Q: What is the target?

A: It is desulfoferrodoxin from Eubacteriales, possibly just one domain of the protein. The binder is a nanobody.

Q: Here is the target sequence: MKEVKFYYCQDGDKLVYMLNEGTGKMSCCGEPMSLLHPGTIDTMEDKHIPQISREAGMVHVVIGKEKHPMTEERYIAFIAAVQGDRVQFVHLHPGDEPKASFHAEEGPVQVYGFCNLHGLWRTEA

And here is the starting nanobody: DVQLVESGGGLVQPGGSLRLSCAASGRPISSLSFGWFRQAPGKEREFVVAIRRGGTIIDAVSLEGRFTISRDNAKNTVYLQINSLRPEDTAVYYCASTEEDNLRLMTKVNGYDYWGQGTLVTVSS

Structure prediction before any mutation:
């Protein structure tokens, strides 16, 4: 029952994944952090929902039905795959392809993509 | 050119719920991002929750998920559902919007161009 949560600090432009919730508040730049709720339907563009194909032992991800830009100003900063207790991340940079591959067992996999401008997006495969 | 009018504030009991409305005119809400902020007496205006025009949501972790934003495009209205009300939720609640579709503008007052007049929520003690 592991739900991953991504916390955001606007002033520091920081995003964190919390390994252990603990008690107390996390602050960044003198402010409490905010929680990002991933989008699952892209009503504006076809460029954010992860597109997943599976083969035995692997999932292959490309961000968007139309491939997402990978410029300095707008890019996918990471792709993540979550299955059970396993959380896998691939960091991406401007100029990279907006894609990643992950090891995955049988069963549902949650896949996240993060656009530096348009936020967190998720789908299940 | 965009006008926002909040309504639905009032006096409520602790543990109760309230839904605030933000009626927008001048532009379809599908072309705008929205945020809710609140200002308690003697305090600065603080971020509550936002919805980017593409549909992704960010909320203040300190509010423990008790505040839910939603949209009704047909009525051109944005809502704030407030559950499990506490005396410390007493504040003037403000709706704000912007044409920007940028995560880096969503949690601060200066990221929003249009503001409503506010609606007062009082939670009795």
């Amino acid at each position: 029952m592991k739900e991953v949560k991504f916390y955001y600090c606007q002033d520091g432009d920081k995003l964190v994944y919390m390994l252990n919730e603990g008690t107390g508040k996390m602050s960044c730049c003198g402010e409490p952090m905010s929680l990002l709720h991933p989008g699952t339907i892209d009503t504006m563009e076809d460029k954010h929902i992860p597109q997943i194909s599976r083969e035995a032992g692997m999932v292959h991800v490309v961000i968007g039905k139309e491939k997402h830009p990978m410029t300095e100003e707008r890019y996918i900063a990471f792709i993540a795959a979550v299955q059970g207790d396993r959380v896998q991340f691939v960091h991406l940079h401007p100029g990279d392809e907006p894609k990643a591959s992950f090891h995955a067992e049988e069963g549902p996999v949650q896949v996240y993509g993060f656009c530096n401008l348009h936020g967190l997006w998720r789908t299940e495969a | 050119d965009v006008q926002l009018v909040e309504s639905g504030g009032g006096l409520v009991q602790p543990g109760g719920s309230l839904r605030l409305s933000c009626a927008a005119s001048g532009r379809p809400i599908s072309s705008l991002s929205f945020g809710w902020f609140r200002q308690a007496p003697g305090k600065e205006r603080e971020f509550v929750v936002a919805i980017r025009r593409g549909g992704t949501i960010i909320d203040a972790v300190s509010l423990e998920g008790r505040f839910t934003i939603s949209r009704d495009n047909a009525k051109n209205t944005v809502y704030l559902q407030i559950n499990s009300l506490r005396p410390e939720d007493t504040a003037v609640y403000y709706c704000a919007s912007t044409e920007e579709d940028n995560l880096r503008l969503m949690t601060k007052v200066n990221g929003y161009d249009y503001w409503g007049q506010g609606t007062l929520v009082t939670v009795s003690s």

Where do they meet?

A: Numbering each chain sequentially, the site spans the target's Y7 to D13, M33 to I41 and F114 to W121. The nanobody reaches it mainly through CDR2 and CDR3. All structures and outcomes here are computed from a model of the interface, not measured.

Q: Every swap is in the nanobody, and each mutant is compared with the parent sequence, the best design so far. What comes of L to R at position 103 with R to Y at position 104?

A: The pair is predicted to diminish binding sharply. In the parent, CDR3's L103 rests against the target's Y8 and F114, while R104 forms a salt bridge with its D13. The mutant has no reliable pose. Putting a charge among aromatic rings or losing the salt bridge could each be responsible.

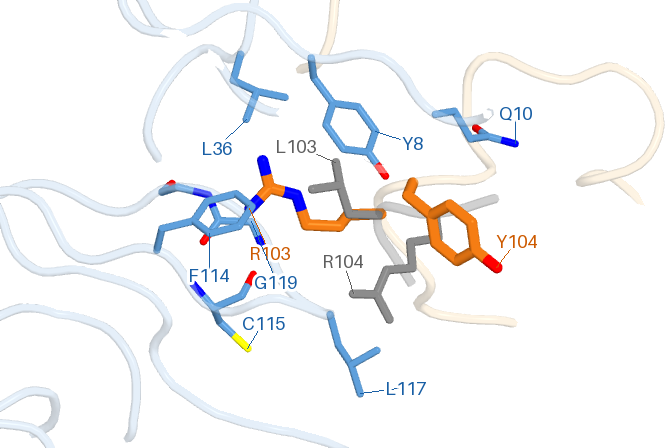
L to R at position 103 and R to Y at position 104, overlaid on the parent's pose near Y8, Q10 and F114, with old side chains gray, new ones orange and target residues blue. Here and below, any dashes link polar atoms that lie close in one sampled model; the discussion ignores those that don't recur across predictions.

Q: And G to S at position 54 with M to W at position 106?

A: Together they are predicted to boost binding, and this becomes the parent sequence. In CDR2, S54 settles against the target's M44 and W121, which glycine only grazed. In CDR3, M106 made a backbone hydrogen bond to the target's Q10, whereas W106 lies against L36 and H118. The nanobody's R52 lets go of H118. Better surface filling may explain the gain, but neither swap can be credited alone.

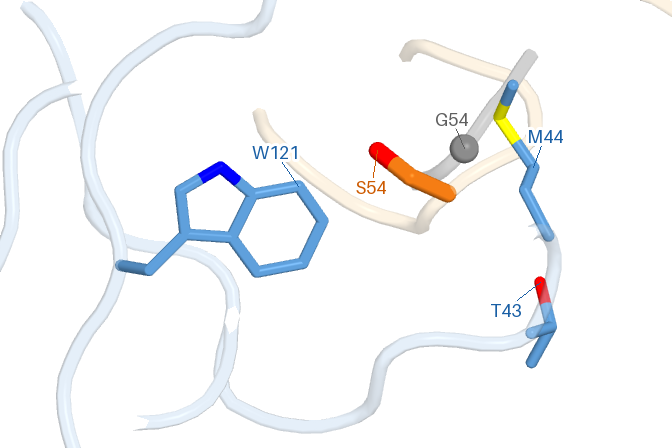
G to S at position 54, beside the target's T43, M44 and W121.

Q: What about L to F at position 103?

A: A steep drop in binding is predicted. Leucine nestles among the target's Y8, F114 and L117 and shares a backbone hydrogen bond with L117. With phenylalanine the binder cannot be placed confidently, which suggests that being hydrophobic is not enough here.

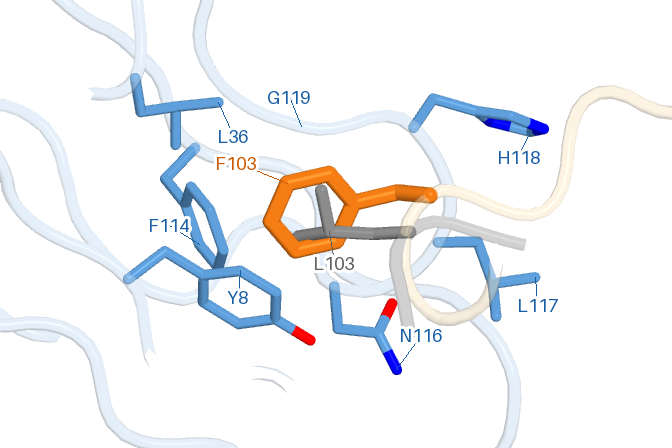
L to F at position 103, with the target's Y8, F114 and L117.

Q: What about L to V at position 103 with R to L at position 104?

A: These are predicted to diminish binding greatly. No trustworthy pose emerges. Valine may be too short to reach the target's Y8 and F114, and leucine at 104 lacks arginine's polar tip in an acidic spot by D11 and D13. The effects cannot be separated.

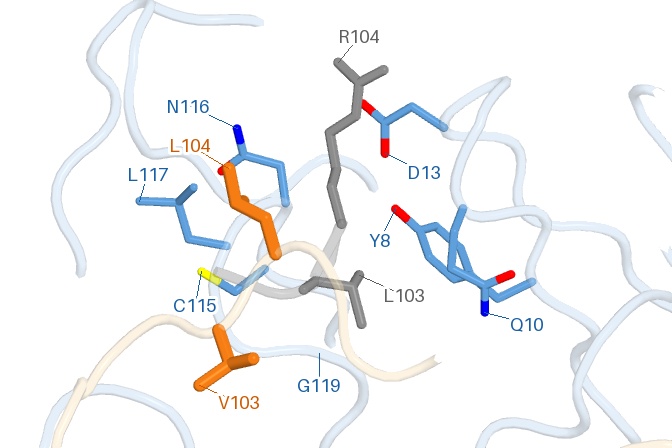
L to V at position 103 and R to L at position 104, overlaid on the parent's pose near the target's Y8, D13 and L117.

Q: How does T to P at position 107 fare?

A: Predicted binding falls heavily. CDR3's T107 touches and hydrogen-bonds to the target's Q10, while the mutant's pose is uncertain. Proline has neither a hydroxyl nor a backbone NH and restricts the loop, any of which might matter.

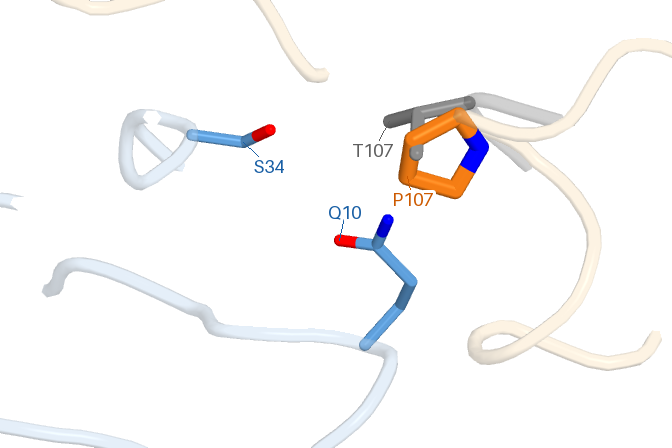
T to P at position 107, near the target's Q10 and S34.

Q: And I to F at position 58?

A: It is predicted to diminish binding. CDR2's I58 sits against the target's Y8, S34 and L36. Phenylalanine keeps those contacts and adds Q10 and L35, but the nanobody's W106 loses L36. The ring may gain its contacts at its neighbour's expense.

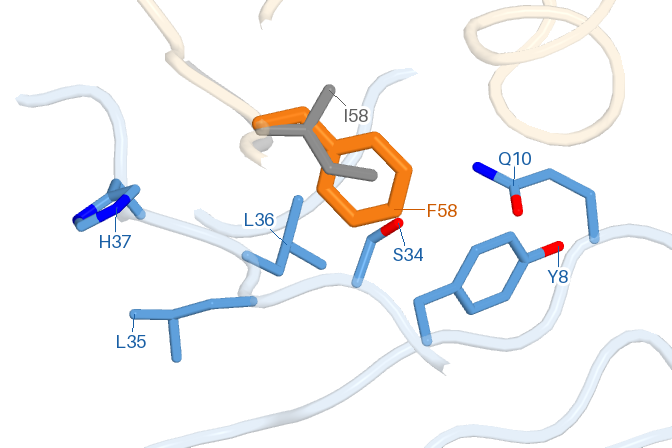
I to F at position 58, among the target's Y8, Q10, S34 and L36.

Q: What does N to D at position 102 do?

A: That swap is predicted to boost binding and joins the parent sequence. Either residue at this CDR3 position only brushes the target's L117, so the contacts do not explain the gain.

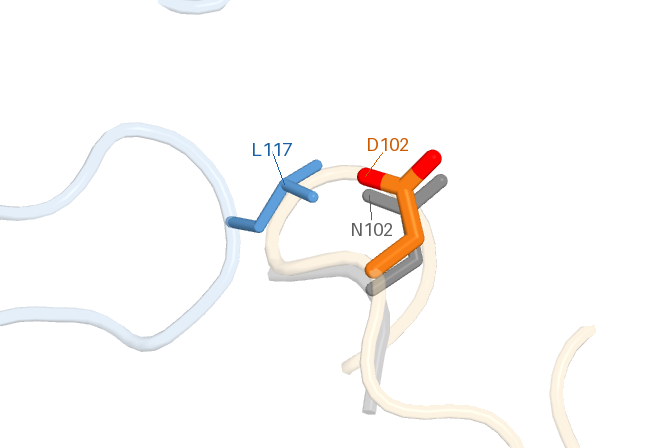
N to D at position 102, next to the target's L117.

Q: What about I to R at position 57 with L to F at position 103?

A: The combination is predicted to diminish binding severely. In CDR2, R57 keeps isoleucine's contact and backbone hydrogen bond with the target's H37. F103 spreads onto the target's L36, H118 and G119, while the nanobody's W106 loses L36 and H118. Phenylalanine is the likelier cause, given its earlier result.

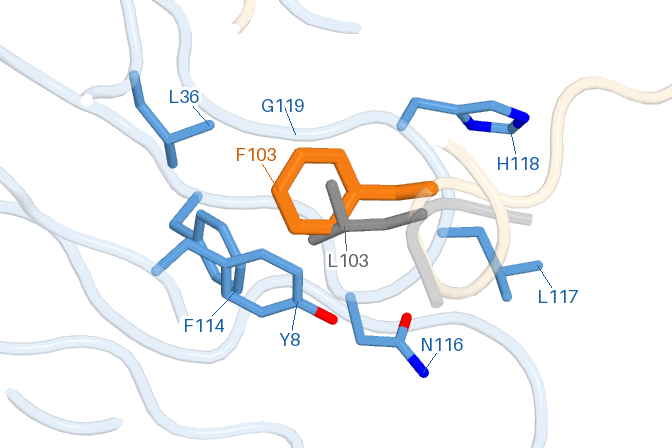
L to F at position 103, surrounded by the target's Y8, L36, F114 and H118.

Q: And L to F at position 103 alone, on this parent?

A: Binding is again predicted to diminish sharply, so the loss does not need R57. F103 keeps leucine's hold on the target's Y8, F114 and L117 and adds L36 and G119, but loses the backbone hydrogen bond to Q10. The nanobody's W106 again leaves L36 and H118, suggesting that the ring crowds it out.

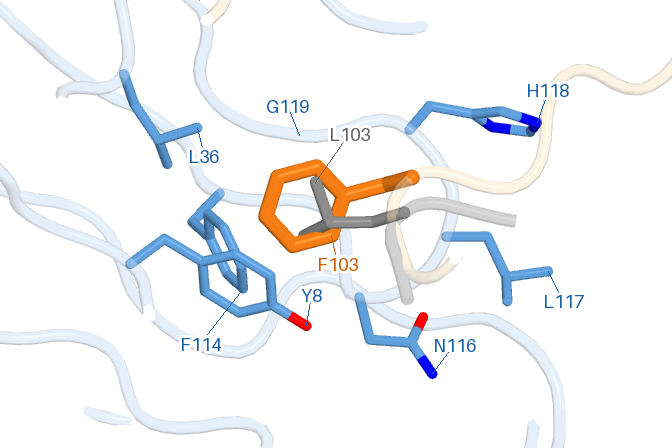
L to F at position 103, with the target's Y8, L36, F114 and G119.

Q: How about I to N at position 58?

A: The model predicts diminished binding. Asparagine hydrogen-bonds to the target's S34 and still touches L36, but gives up Y8, and the nanobody's W106 comes off L36. The polar bond seems not to repay the lost hydrophobic contact.

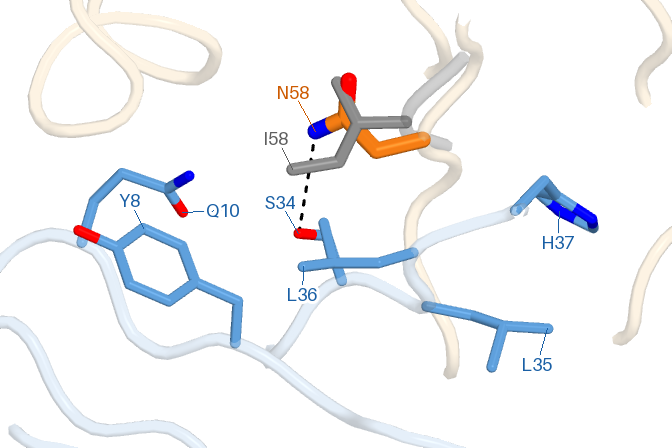
I to N at position 58, beside the target's Y8, S34 and L36.

Q: And I to E at position 58?

A: This is predicted to diminish binding by a large margin. Glutamate also bonds to the target's S34 and abandons Y8, and W106 again loses L36. The nanobody's R53 and R104 also lose contacts with the target's T43 and D13, respectively. A charge probably costs more than a neutral amide on this largely nonpolar patch.

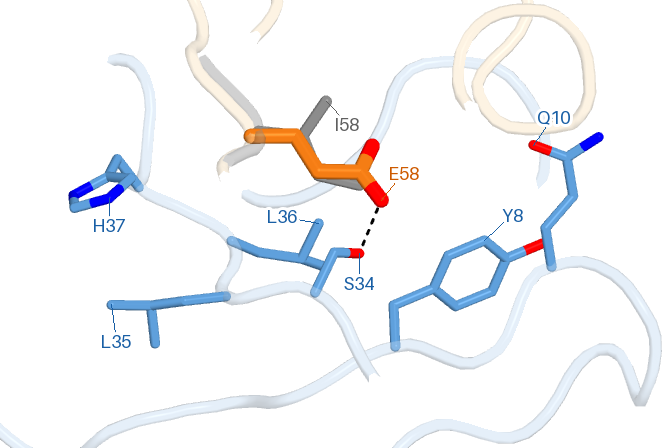
I to E at position 58, near the target's Y8, S34 and L36.

Q: What happens with K to S at position 108?

A: Predicted binding is essentially unchanged, and the parent stays. CDR3's K108 leans on the target's Q10 and forms a salt bridge with D11, while serine makes a backbone hydrogen bond to Q10. Either the salt bridge contributes little or the new bond offsets its loss.

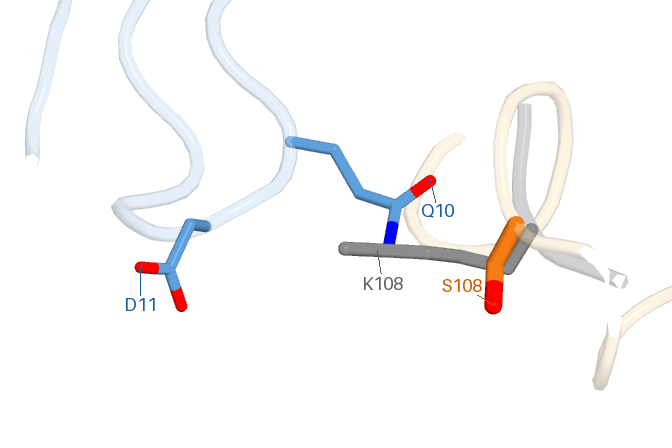
K to S at position 108, by the target's Q10 and D11.

Q: What about L to Y at position 103?

A: Tyrosine is predicted to diminish binding greatly. It retains the target's Y8, F114 and L117, reaches N116 and G119, and hydrogen-bonds to D13. Yet the backbone bond to Q10 goes, and the nanobody's W106 loses H118. As with phenylalanine, the ring appears to disturb the loop's fit.

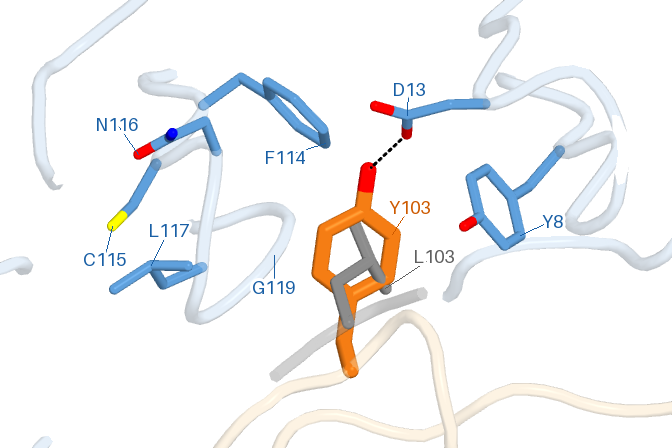
L to Y at position 103, among the target's Y8, D13, F114 and L117.

Q: And D to N at position 59?

A: Binding is predicted to diminish. Asparagine preserves this CDR2 residue's backbone hydrogen bond with the target's L35 and its hydrogen bond to H37, but no longer sits snugly against H37. The histidine may prefer a negatively charged partner.

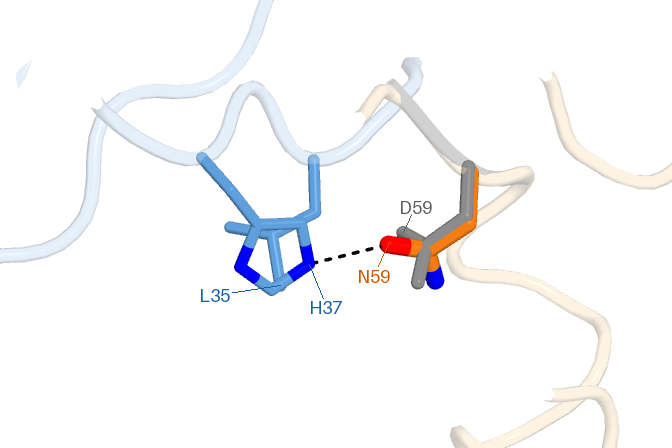
D to N at position 59, with the target's L35 and H37.

Q: How does T to I at position 56 do?

A: A boost in binding is predicted, making this the parent sequence. CDR2's T56 only skimmed the target, whereas isoleucine rests on its G39, G119 and W121. A larger nonpolar side chain plausibly fills that space well enough to outweigh contacts lost by the nanobody's R53, D59 and D101.

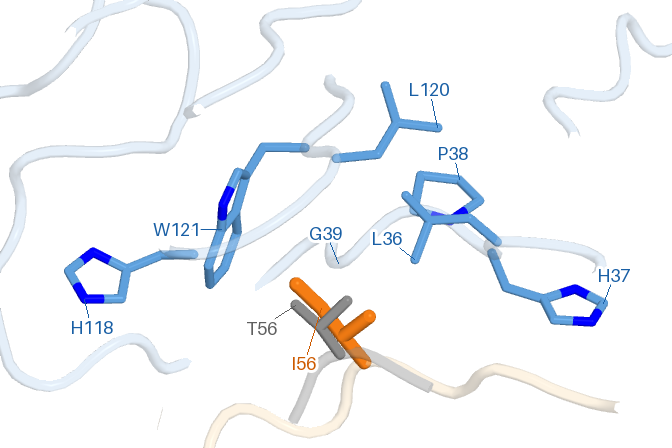
T to I at position 56, near the target's H37, G39 and W121.

Q: What about I to V at position 58 with L to F at position 103?

A: They are predicted to diminish binding drastically. Both parent residues touch the target's Y8, and the mutant has no dependable pose. Phenylalanine at 103 is costly by itself, so this says little about valine at 58.

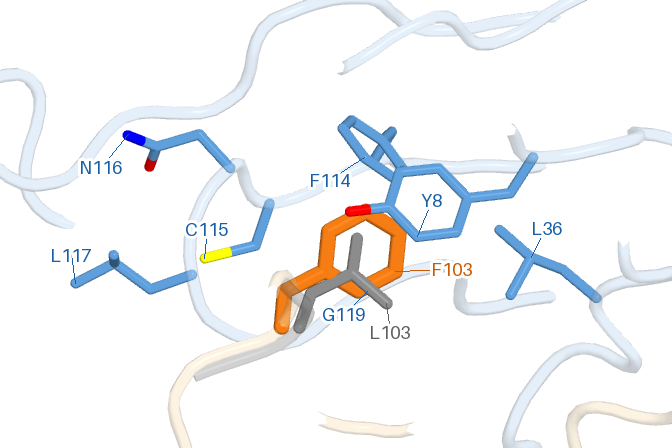
L to F at position 103, beside the target's Y8, L36, F114 and L117.

Q: Which design is best overall?

A: The one carrying G to S at position 54, T to I at position 56, N to D at position 102 and M to W at position 106. It is predicted to bind far better than the starting nanobody, with a confidently modelled interface.

Its sequence is: DVQLVESGGGLVQPGGSLRLSCAASGRPISSLSFGWFRQAPGKEREFVVAIRRSGIIIDAVSLEGRFTISRDNAKNTVYLQINSLRPEDTAVYYCASTEEDDLRLWTKVNGYDYWGQGTLVTVSS

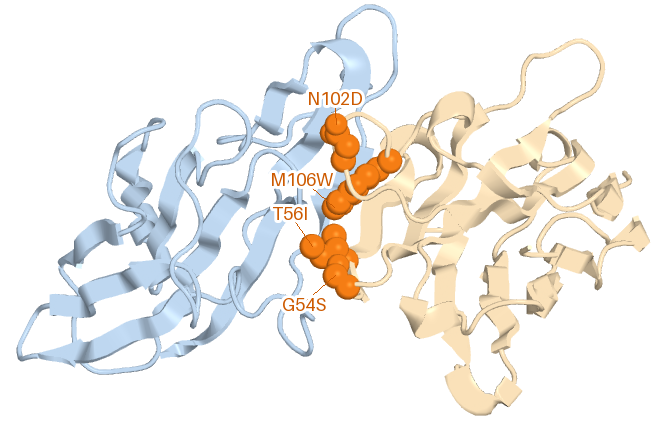
The whole final complex, with the target pale blue, the binder pale orange and side chains that differ from the start as orange spheres.

Q: So what does this target want from a binder?

A: The predictions favor closely fitting nonpolar side chains: leucine at 103 against the target's Y8, F114 and L117, isoleucine at 58 against Y8 and L36, and isoleucine at 56 against W121. Tryptophan at 106 and serine at 54 are favored as a pair.

Around these, the models keep backbone hydrogen bonds from the nanobody's I57, D59 and V61 to the target's H37, L35 and M33. They prefer aspartate at 59 by H37, threonine at 107 by Q10 and, for unclear reasons, aspartate at 102. Arginine at 104 is never changed alone, and position 108 accepts lysine or serine.

They disfavor aromatic rings at 103 or 58, polar or acidic residues at 58, and proline at 107. Extra contacts at one position are no advantage in these predictions when they displace a neighbour such as the nanobody's W106.